# Fitting a helical minibinder to a four helix bundle protein

The target is a four helix bundle protein from Xylariales, with the sequence: MTSQTDLIVLIIRDFEENRRQFHTITGHSWRRRPSAEIAAIADGLNECLTFTRSGMEKPTSAAEYEMVEGMVDELEHMYYQAMNAWMRKTRIEYQLMLRIREIQHV

The starting design is a minibinder of 71 residues: MKEKEDRKKRREIIEKFKKYFRRPKRILEEIMGTDDREQLRQFDEELDKLFEEFLKSRREYRRVARKLKRD

Folding the sequences together gives this model.
């Protein structure tokens, strides 16, 4: 059985890794990544969000609850931004595909 | 009470994003197998609509997020 303290340690570790992955697509960096890789980062954030929310079910203190709630807030924002980047990249890839087809007369 | 309602709204916006974001991927997969120019134009219009809806939701999300930061 996993104690609440052990759960929080795992949540923090998962959060930090997913935040690190998210920062590889911030600013203009998403432009260099295929849309599939951006989607994978968004999927990781979503899984992390679900896991982090489970840490709010049995908090051992108000400070712990507030810390986990803060991570949830950050994850929701990062997920939103990752999906925004994904949508923008997907549209660019589609428009590029259309231009290639125009050049090839197909 | 108000903060809890705003967090619920933010979560609902996030869940809407999850529900609708498979659609651009499906559209791209379908156009890989078609050469019909009219169908490709229709897909482009559909992607434009999805992007516009996302931008509208982005404004709503930012409004809710600003309220939560004030607390």
């Amino acid at each position: 059985m996993t104690s609440q303290t052990d759960l929080i340690v795992l949540i923090i570790r998962d959060f930090e890794e997913n935040r690190r992955q998210f920062h590889t697509i911030t600013g203009h960096s998403w432009r260099r990544r295929p849309s599939a890789e951006i989607a994978a980062i968004a999927d990781g954030l979503n899984e992390c969000l679900t896991f982090t929310r489970s840490g709010m079910e049995k908090p051992t203190s108000a400070a712990e609850y507030e810390m986990v709630e803060g991570m949830v807030d950050e994850l929701e924002h990062m997920y939103y931004q990752a999906m925004n980047a994904w949508m923008r990249k997907t549209r660019i890839e589609y428009q590029l595909m259309l231009r290639i087809r125009e050049i090839q007369h197909v | 009470m108000k903060e809890k309602e705003d967090r619920k709204k933010r979560r609902e916006i996030i869940e809407k994003f999850k529900k609708y974001f498979r659609r651009p991927k499906r559209i791209l997969e379908e156009i890989m197998g078609t050469d019909d120019r009219e169908q490709l134009r229709q897909f482009d219009e559909e992607l434009d609509k999805l992007f516009e809806e996302f931008l509208k939701s982005r404004r709503e999300y930012r409004r809710v997020a600003r309220k939560l930061k004030r607390d």

The site runs along the target's helices. At one end, target Glu69, Asp73 and Glu76 form an acidic patch, with Arg53 nearby, facing the binder's first helix. In the middle, the target presents a largely nonpolar surface of Tyr79, Tyr80, Met83, Trp86 and Met87. Beyond it, target Arg91, Tyr94, Met97, Leu98 and Arg101 meet the binder's second and third helices.

All structures and effects on binding described here are computed predictions, and none has been measured. Each mutant is made from, and compared with, the best design so far, called the parent. Mutations are always in the binder.

## 1. Arg10Glu

Predicted affinity falls sharply with Arg10Glu. In the parent, Arg10 extends from the first helix to lie against target Asp73 and Glu76, forming salt bridges with them. The mutant cannot be placed reliably on the target, so its contacts are unknown. The likely cause is the charge reversal, which would set a carboxylate against an already negative surface.

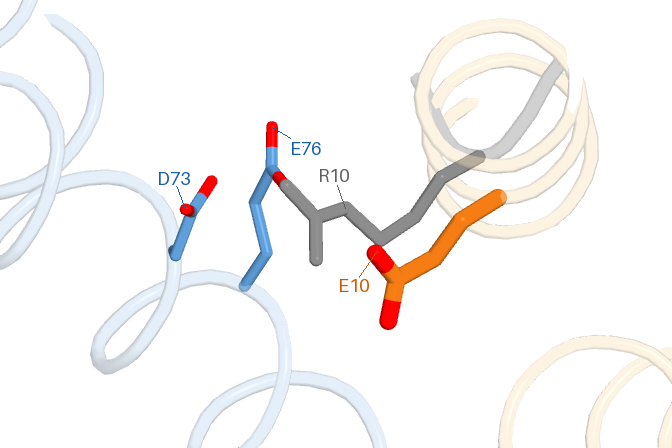
Arg10Glu beside target Asp73 and Glu76, with the old side chain in gray, the new one in orange and the target's residues in blue. Each close-up shows one of several predicted models, with close polar atoms joined by dashes; the text counts only contacts that most of the models share.

## 2. Phe17Ile

Phe17Ile leaves predicted binding essentially unchanged. The phenylalanine, in the first helix, rests on target Tyr80, whereas isoleucine meets target Met83. Binder Pro24 also loses touch with target Met87. One nonpolar contact appears to substitute for another, suggesting that position 17 does not require a ring. The parent is kept.

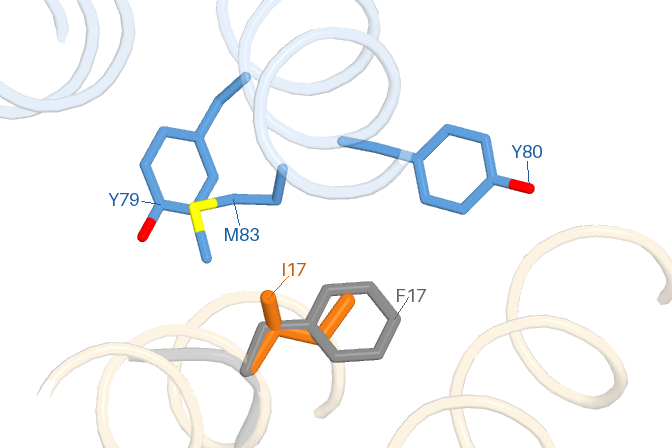
Phe17Ile with target Tyr79, Tyr80 and Met83.

## 3. Arg7Ala and Leu50Gln

The mutant carrying Arg7Ala and Leu50Gln ranks far lower, and no dependable model of its complex emerges. In the parent, Arg7 of the first helix forms salt bridges with target Glu69 and Asp73, while Leu50 of the third only grazes target Met87. Lost charge pairing is a plausible cause, but a polar glutamine could also disturb the binder's own packing, and this mutant cannot separate the effects.

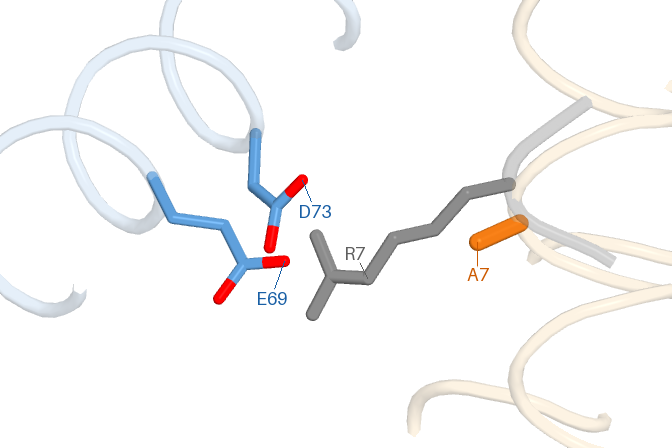
Arg7Ala with target Glu69 and Asp73.

## 4. Arg11Trp

Arg11Trp is predicted to impair binding. Binder Arg11, in the first helix, lies against target Arg53, so removing its positive charge might seem helpful. Tryptophan keeps that contact, and binder Lys18 no longer sits close to the same target arginine. The contacts do not explain the decline, but they caution against assuming that every pair of like charges is a defect.

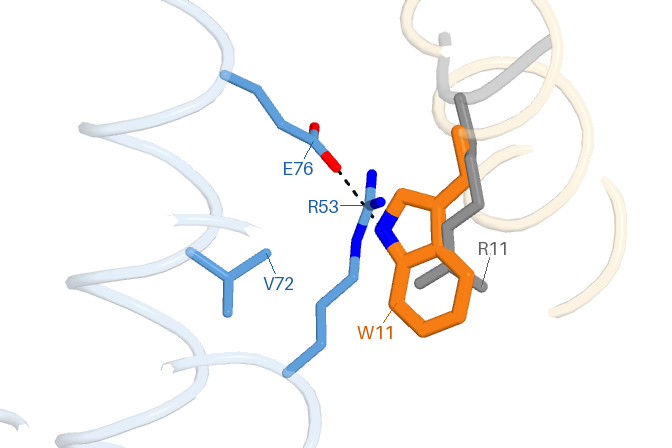
Arg11Trp with target Arg53, Val72 and Glu76.

## 5. Phe17Tyr

With Phe17Tyr, predicted binding is reduced. Either ring lies against target Tyr80, although distant binder Leu40 loses its contact with target Arg101. Since isoleucine is tolerated here, the added hydroxyl is the likely difficulty: a polar group is costly to bury among nonpolar side chains unless it finds a hydrogen bond partner.

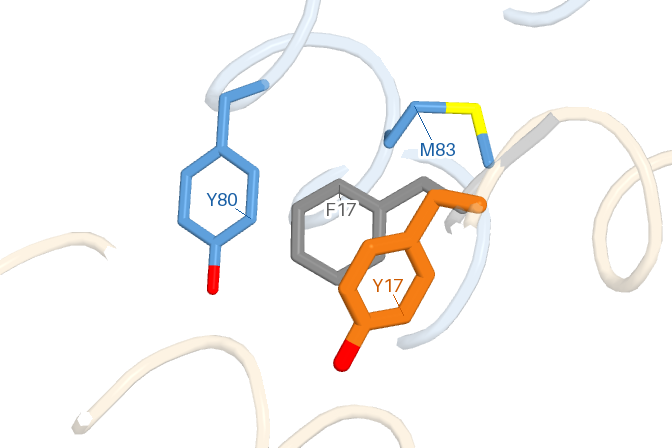
Phe17Tyr with target Tyr80 and Met83.

## 6. Arg10Tyr and Ile31Asp

Together, Arg10Tyr and Ile31Asp greatly lower predicted affinity, leaving the binder's placement uncertain. Tyrosine cannot reproduce the salt bridges from binder Arg10 to target Asp73 and Glu76. In the parent's second helix, Ile31 nestles against target Tyr94 and Met97, and its backbone hydrogen bonds to target Arg101. Aspartate would bring a charge to that nonpolar contact, so either mutation could be responsible.

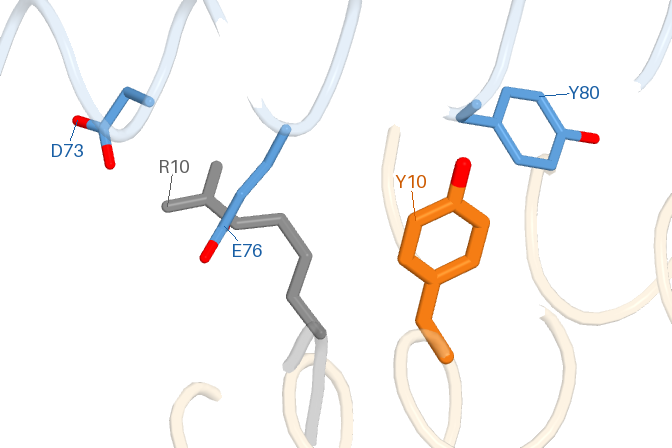
Arg10Tyr with target Asp73, Glu76 and Tyr80, the mutant superimposed on the parent's pose.

## 7. Asp35Leu and Asp48Glu

Combining Asp35Leu with Asp48Glu is predicted to impair binding severely. In the parent, Asp35 lies in a loop at the fringe of target Arg101, and Asp48, in the third helix, forms a salt bridge with target Arg91. The mutant yields no trustworthy bound structure, so the cause is unresolved. Leucine may alter the loop, or the longer glutamate may fit poorly despite keeping the charge.

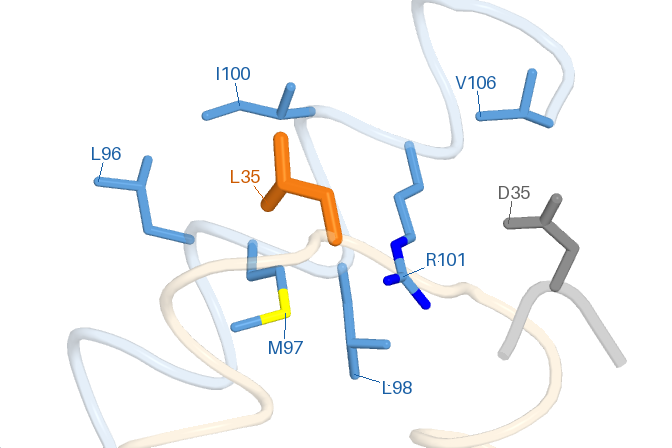
Asp35Leu near target Met97, Leu98 and Arg101, the mutant superimposed on the parent's pose.

## 8. Ile14Phe

The Ile14Phe mutant ranks about level with the parent and is not carried forward. From the first helix, phenylalanine keeps isoleucine's contacts with target Glu76, Tyr79 and Tyr80 and also reaches target Leu49. Binder Ser57 and Tyr61 gain hydrogen bonds to target Tyr80 and Glu76, respectively. However, binder Arg7 loses its salt bridge to target Asp73, and some packing elsewhere is lost, so the changes may cancel.

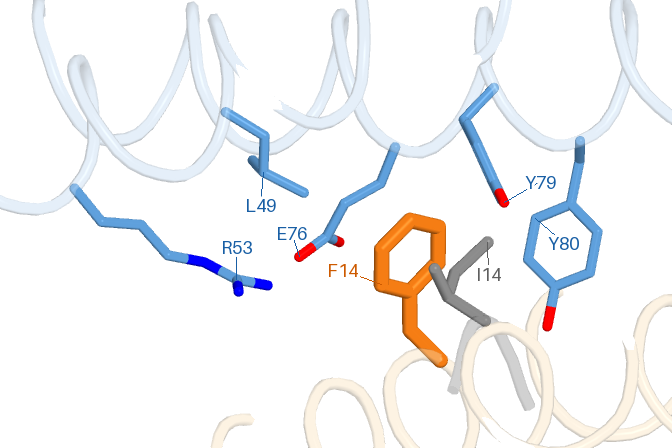
Ile14Phe with target Leu49, Arg53, Glu76, Tyr79 and Tyr80.

## 9. Phe21Tyr

Predicted affinity holds steady with Phe21Tyr. This residue, in the loop after the first helix, continues to cover target Met83 and Trp86. Tyrosine adds contacts with target Ala39 and Asp43, hydrogen bonding to the backbone of the former and to the latter, while binder Pro24 parts from target Met87. The new bonds may only repay the cost of displacing water. The parent stays as it is.

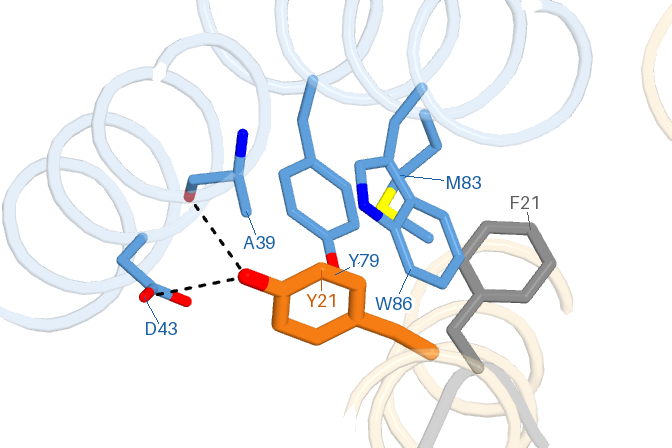
Phe21Tyr with target Ala39, Asp43, Met83 and Trp86.

## 10. Arg7Asn

Arg7Asn reduces predicted binding. Where arginine pairs with target Glu69 and Asp73, the short, neutral asparagine makes no lasting contact with the target. This single mutation shows that position 7 matters in its own right, probably because a long, positive side chain is needed to reach the acidic patch.

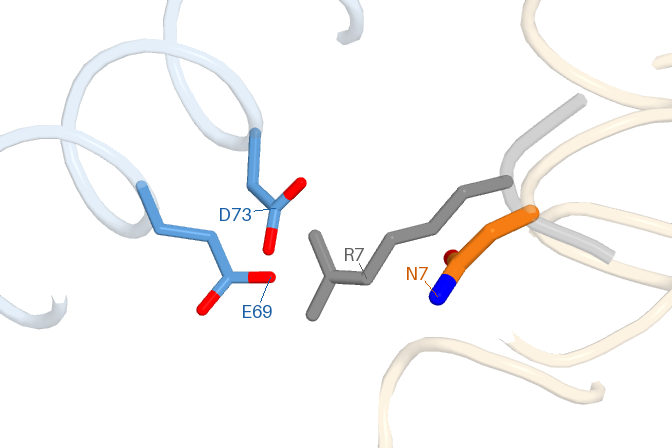
Arg7Asn with target Glu69 and Asp73.

## 11. Arg10His and Leu47Trp

Predicted affinity falls steeply when Arg10His and Leu47Trp are combined, and the complex cannot be modelled with confidence. Histidine, shorter and mostly neutral, is unlikely to preserve arginine's salt bridges to target Asp73 and Glu76. Binder Leu47, in the third helix, touches target Tyr94, where tryptophan might be crowded. The result fits the other replacements of Arg10, although the share due to each mutation is unknown.

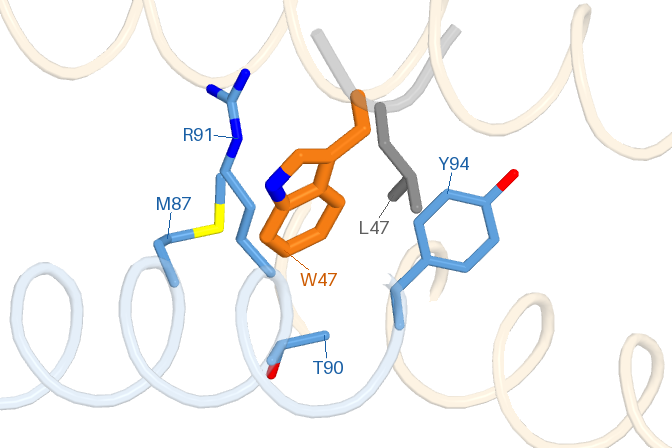
Leu47Trp with target Met87, Thr90, Arg91 and Tyr94.

## 12. Asp44Glu

Asp44Glu is predicted to improve binding, and the mutant becomes the parent. Aspartate in the third helix lies against target Tyr94, whereas the longer glutamate only brushes target Tyr94 and Leu98. The target tyrosine changes partners, gaining a hydrogen bond from binder Asp48 and contact with binder Phe51 while losing binder Ile31. The benefit may therefore be indirect, since the new side chain itself contributes little contact.

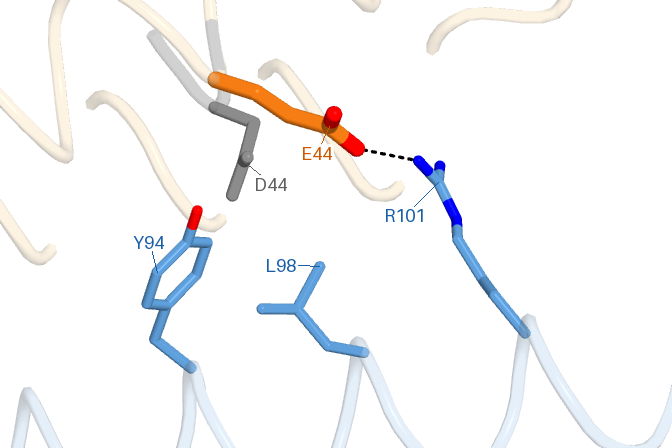
Asp44Glu with target Tyr94, Leu98 and Arg101, the earlier binder superimposed on the mutant's pose.

## 13. Arg7His

With Arg7His, the design ranks far lower. The salt bridges to target Glu69 and Asp73 disappear, and histidine scarcely reaches the latter. Contacts also shift at the far end, where binder Asp48 and Phe51 lose their hold on target Tyr94 and binder Ile31 and Glu44 settle against it. Binder Asp35 gains a salt bridge to target Arg101, which apparently cannot make up for the loss at the acidic patch.

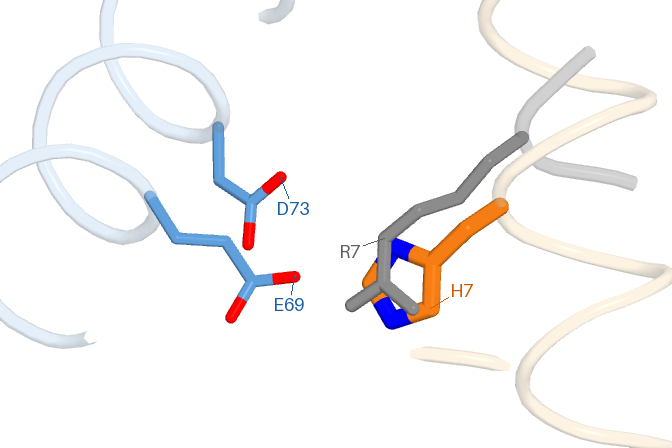
Arg7His with target Glu69 and Asp73.

## 14. Phe51Tyr

Predicted affinity rises with Phe51Tyr, which joins Asp44Glu in the parent. Phenylalanine in the third helix contacts target Met87, Thr90, Arg91 and Tyr94, and tyrosine retains only Met87 and Arg91 of these. Binder Met32 gains contact with target Met97, while binder Asp48 loses its hydrogen bond to target Tyr94. These changes do not clearly explain the gain, though a hydroxyl may suit the partly polar surroundings.

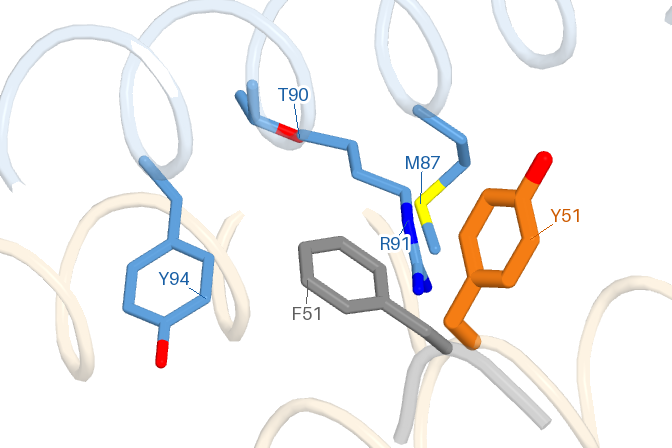
Phe51Tyr with target Met87, Thr90, Arg91 and Tyr94.

## 15. Arg7Lys

The Arg7Lys mutant ranks lower than the parent. Lysine preserves the salt bridges to target Glu69 and Asp73 but lacks arginine's close packing against Glu69. Elsewhere, binder Lys25 loses a salt bridge to target Glu93, and the backbone of binder Met32 gains a hydrogen bond to target Arg101. Charge alone seems insufficient, and arginine's broad, flat guanidinium group probably fits the patch better.

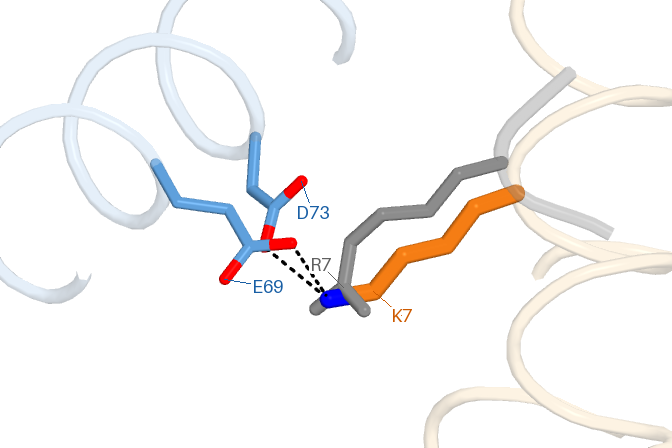
Arg7Lys with target Glu69 and Asp73.

## 16. Phe17Leu and Leu50Thr

Phe17Leu and Leu50Thr together improve predicted binding, and both pass into the parent. Leucine at 17 keeps contact with target Tyr80 and Met83 but gives up Tyr79, while threonine at 50, like the leucine before it, only skims target Met87. In the binder's second helix, Pro24 gains contact with target Tyr94, and Leu28 and Ile31 with target Leu98, although Lys25 loses its salt bridge to target Glu93. Better seating of that helix may account for the gain, but neither mutation can be credited alone.

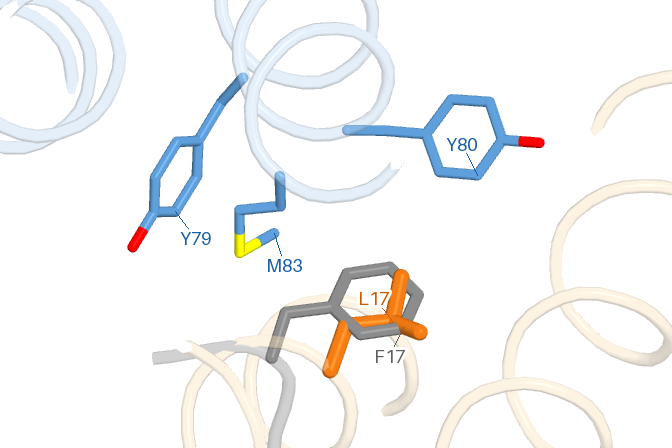
Phe17Leu with target Tyr79, Tyr80 and Met83.

## 17. Ile14Tyr

Ile14Tyr makes little difference to predicted affinity and is not retained. Tyrosine keeps the contacts with target Glu76 and Tyr79 and adds target Met83. Binder Arg10 loses its salt bridge to target Glu76 as binder Arg11 pairs with target Asp73 and Glu76. As with phenylalanine, a ring here seems to redistribute the nearby charge pairs without net benefit.

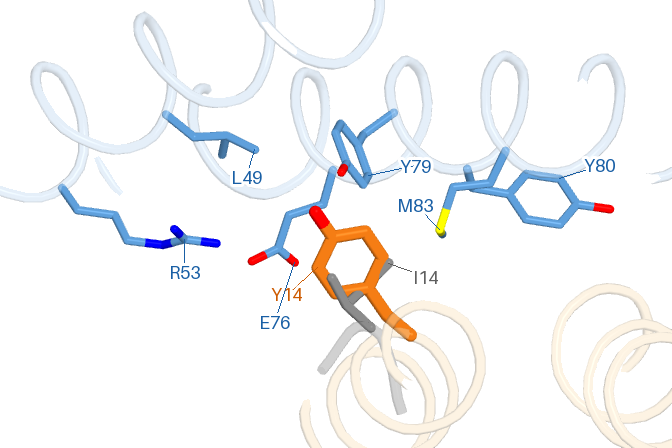
Ile14Tyr with target Glu76, Tyr79, Tyr80 and Met83.

## 18. Pro24Ala and Arg58Ala

With Pro24Ala and Arg58Ala, predicted binding is about the same, and the parent is kept. Alanine at 24 retains proline's contacts with target Trp86 and Met87, but not Tyr94. In the third helix, alanine at 58 gives up arginine's packing against target Tyr80 and hydrogen bond to target Asn84, but also removes a positive charge near target Arg88. Binder Lys25 replaces binder Arg22 as the partner of target Asp43. Losses and gains plausibly balance.

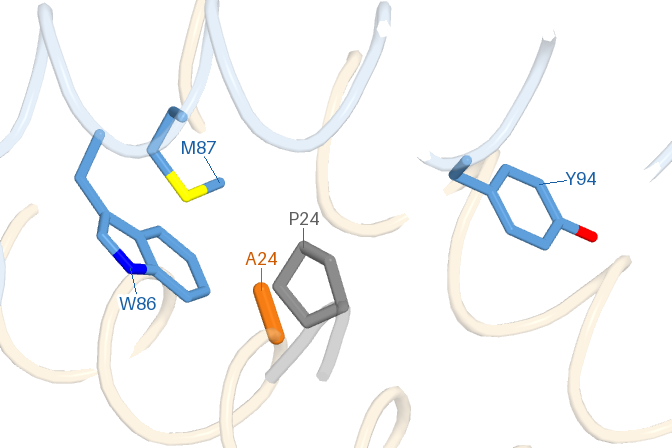
Pro24Ala with target Trp86, Met87 and Tyr94.

## The resulting design and what the target favors

The best design is mutant 16, which carries Phe17Leu, Asp44Glu, Leu50Thr and Phe51Tyr and ranks far higher than the starting design in predicted binding.

Its sequence is: MKEKEDRKKRREIIEKLKKYFRRPKRILEEIMGTDDREQLRQFEEELDKTYEEFLKSRREYRRVARKLKRD

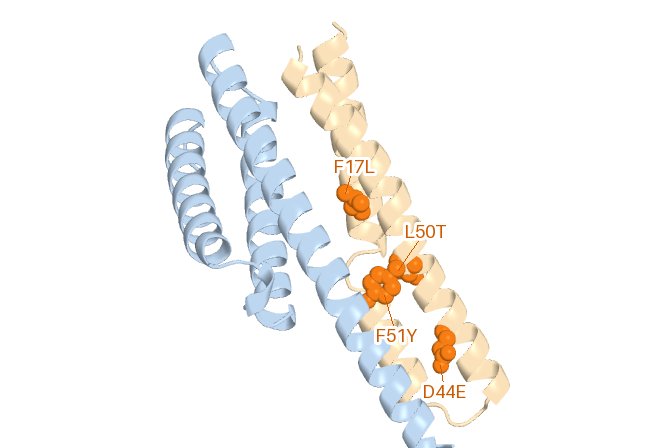
The final complex, with the target in pale blue, the binder in pale orange and the side chains that differ from the start as orange spheres.

The predictions favor arginine at binder positions 7 and 10, facing target Glu69, Asp73 and Glu76. Every mutant that replaces either ranks lower, and even lysine falls short at position 7.

Across the middle of the site, they favor nonpolar packing from binder positions 14, 17, 21, 24 and 54 against the target's aromatic residues and methionines. Position 14 accepts isoleucine, phenylalanine or tyrosine, and position 21 either of those rings. Position 17 suits a side chain without a hydroxyl, with leucine ranking best in the company of Thr50.

At the far end, the favored design lays binder Leu28, Ile31 and Met32 over target Tyr94, Met97 and Leu98. Glutamate is preferred to aspartate at binder position 44, and tyrosine to phenylalanine at 51, where the final model shows hydrogen bonds to target Thr90 and the backbone of Thr90 and Arg91.

The predictions argue against removing positive charge opposite the acidic patch, and against tryptophan at binder position 11 or tyrosine at 17. Ile31Asp, Asp35Leu, Leu47Trp, Asp48Glu and Leu50Gln are suspect, though each appears only in a double mutant. Added contacts alone are a poor guide, because a local gain often comes with a loss elsewhere along the interface.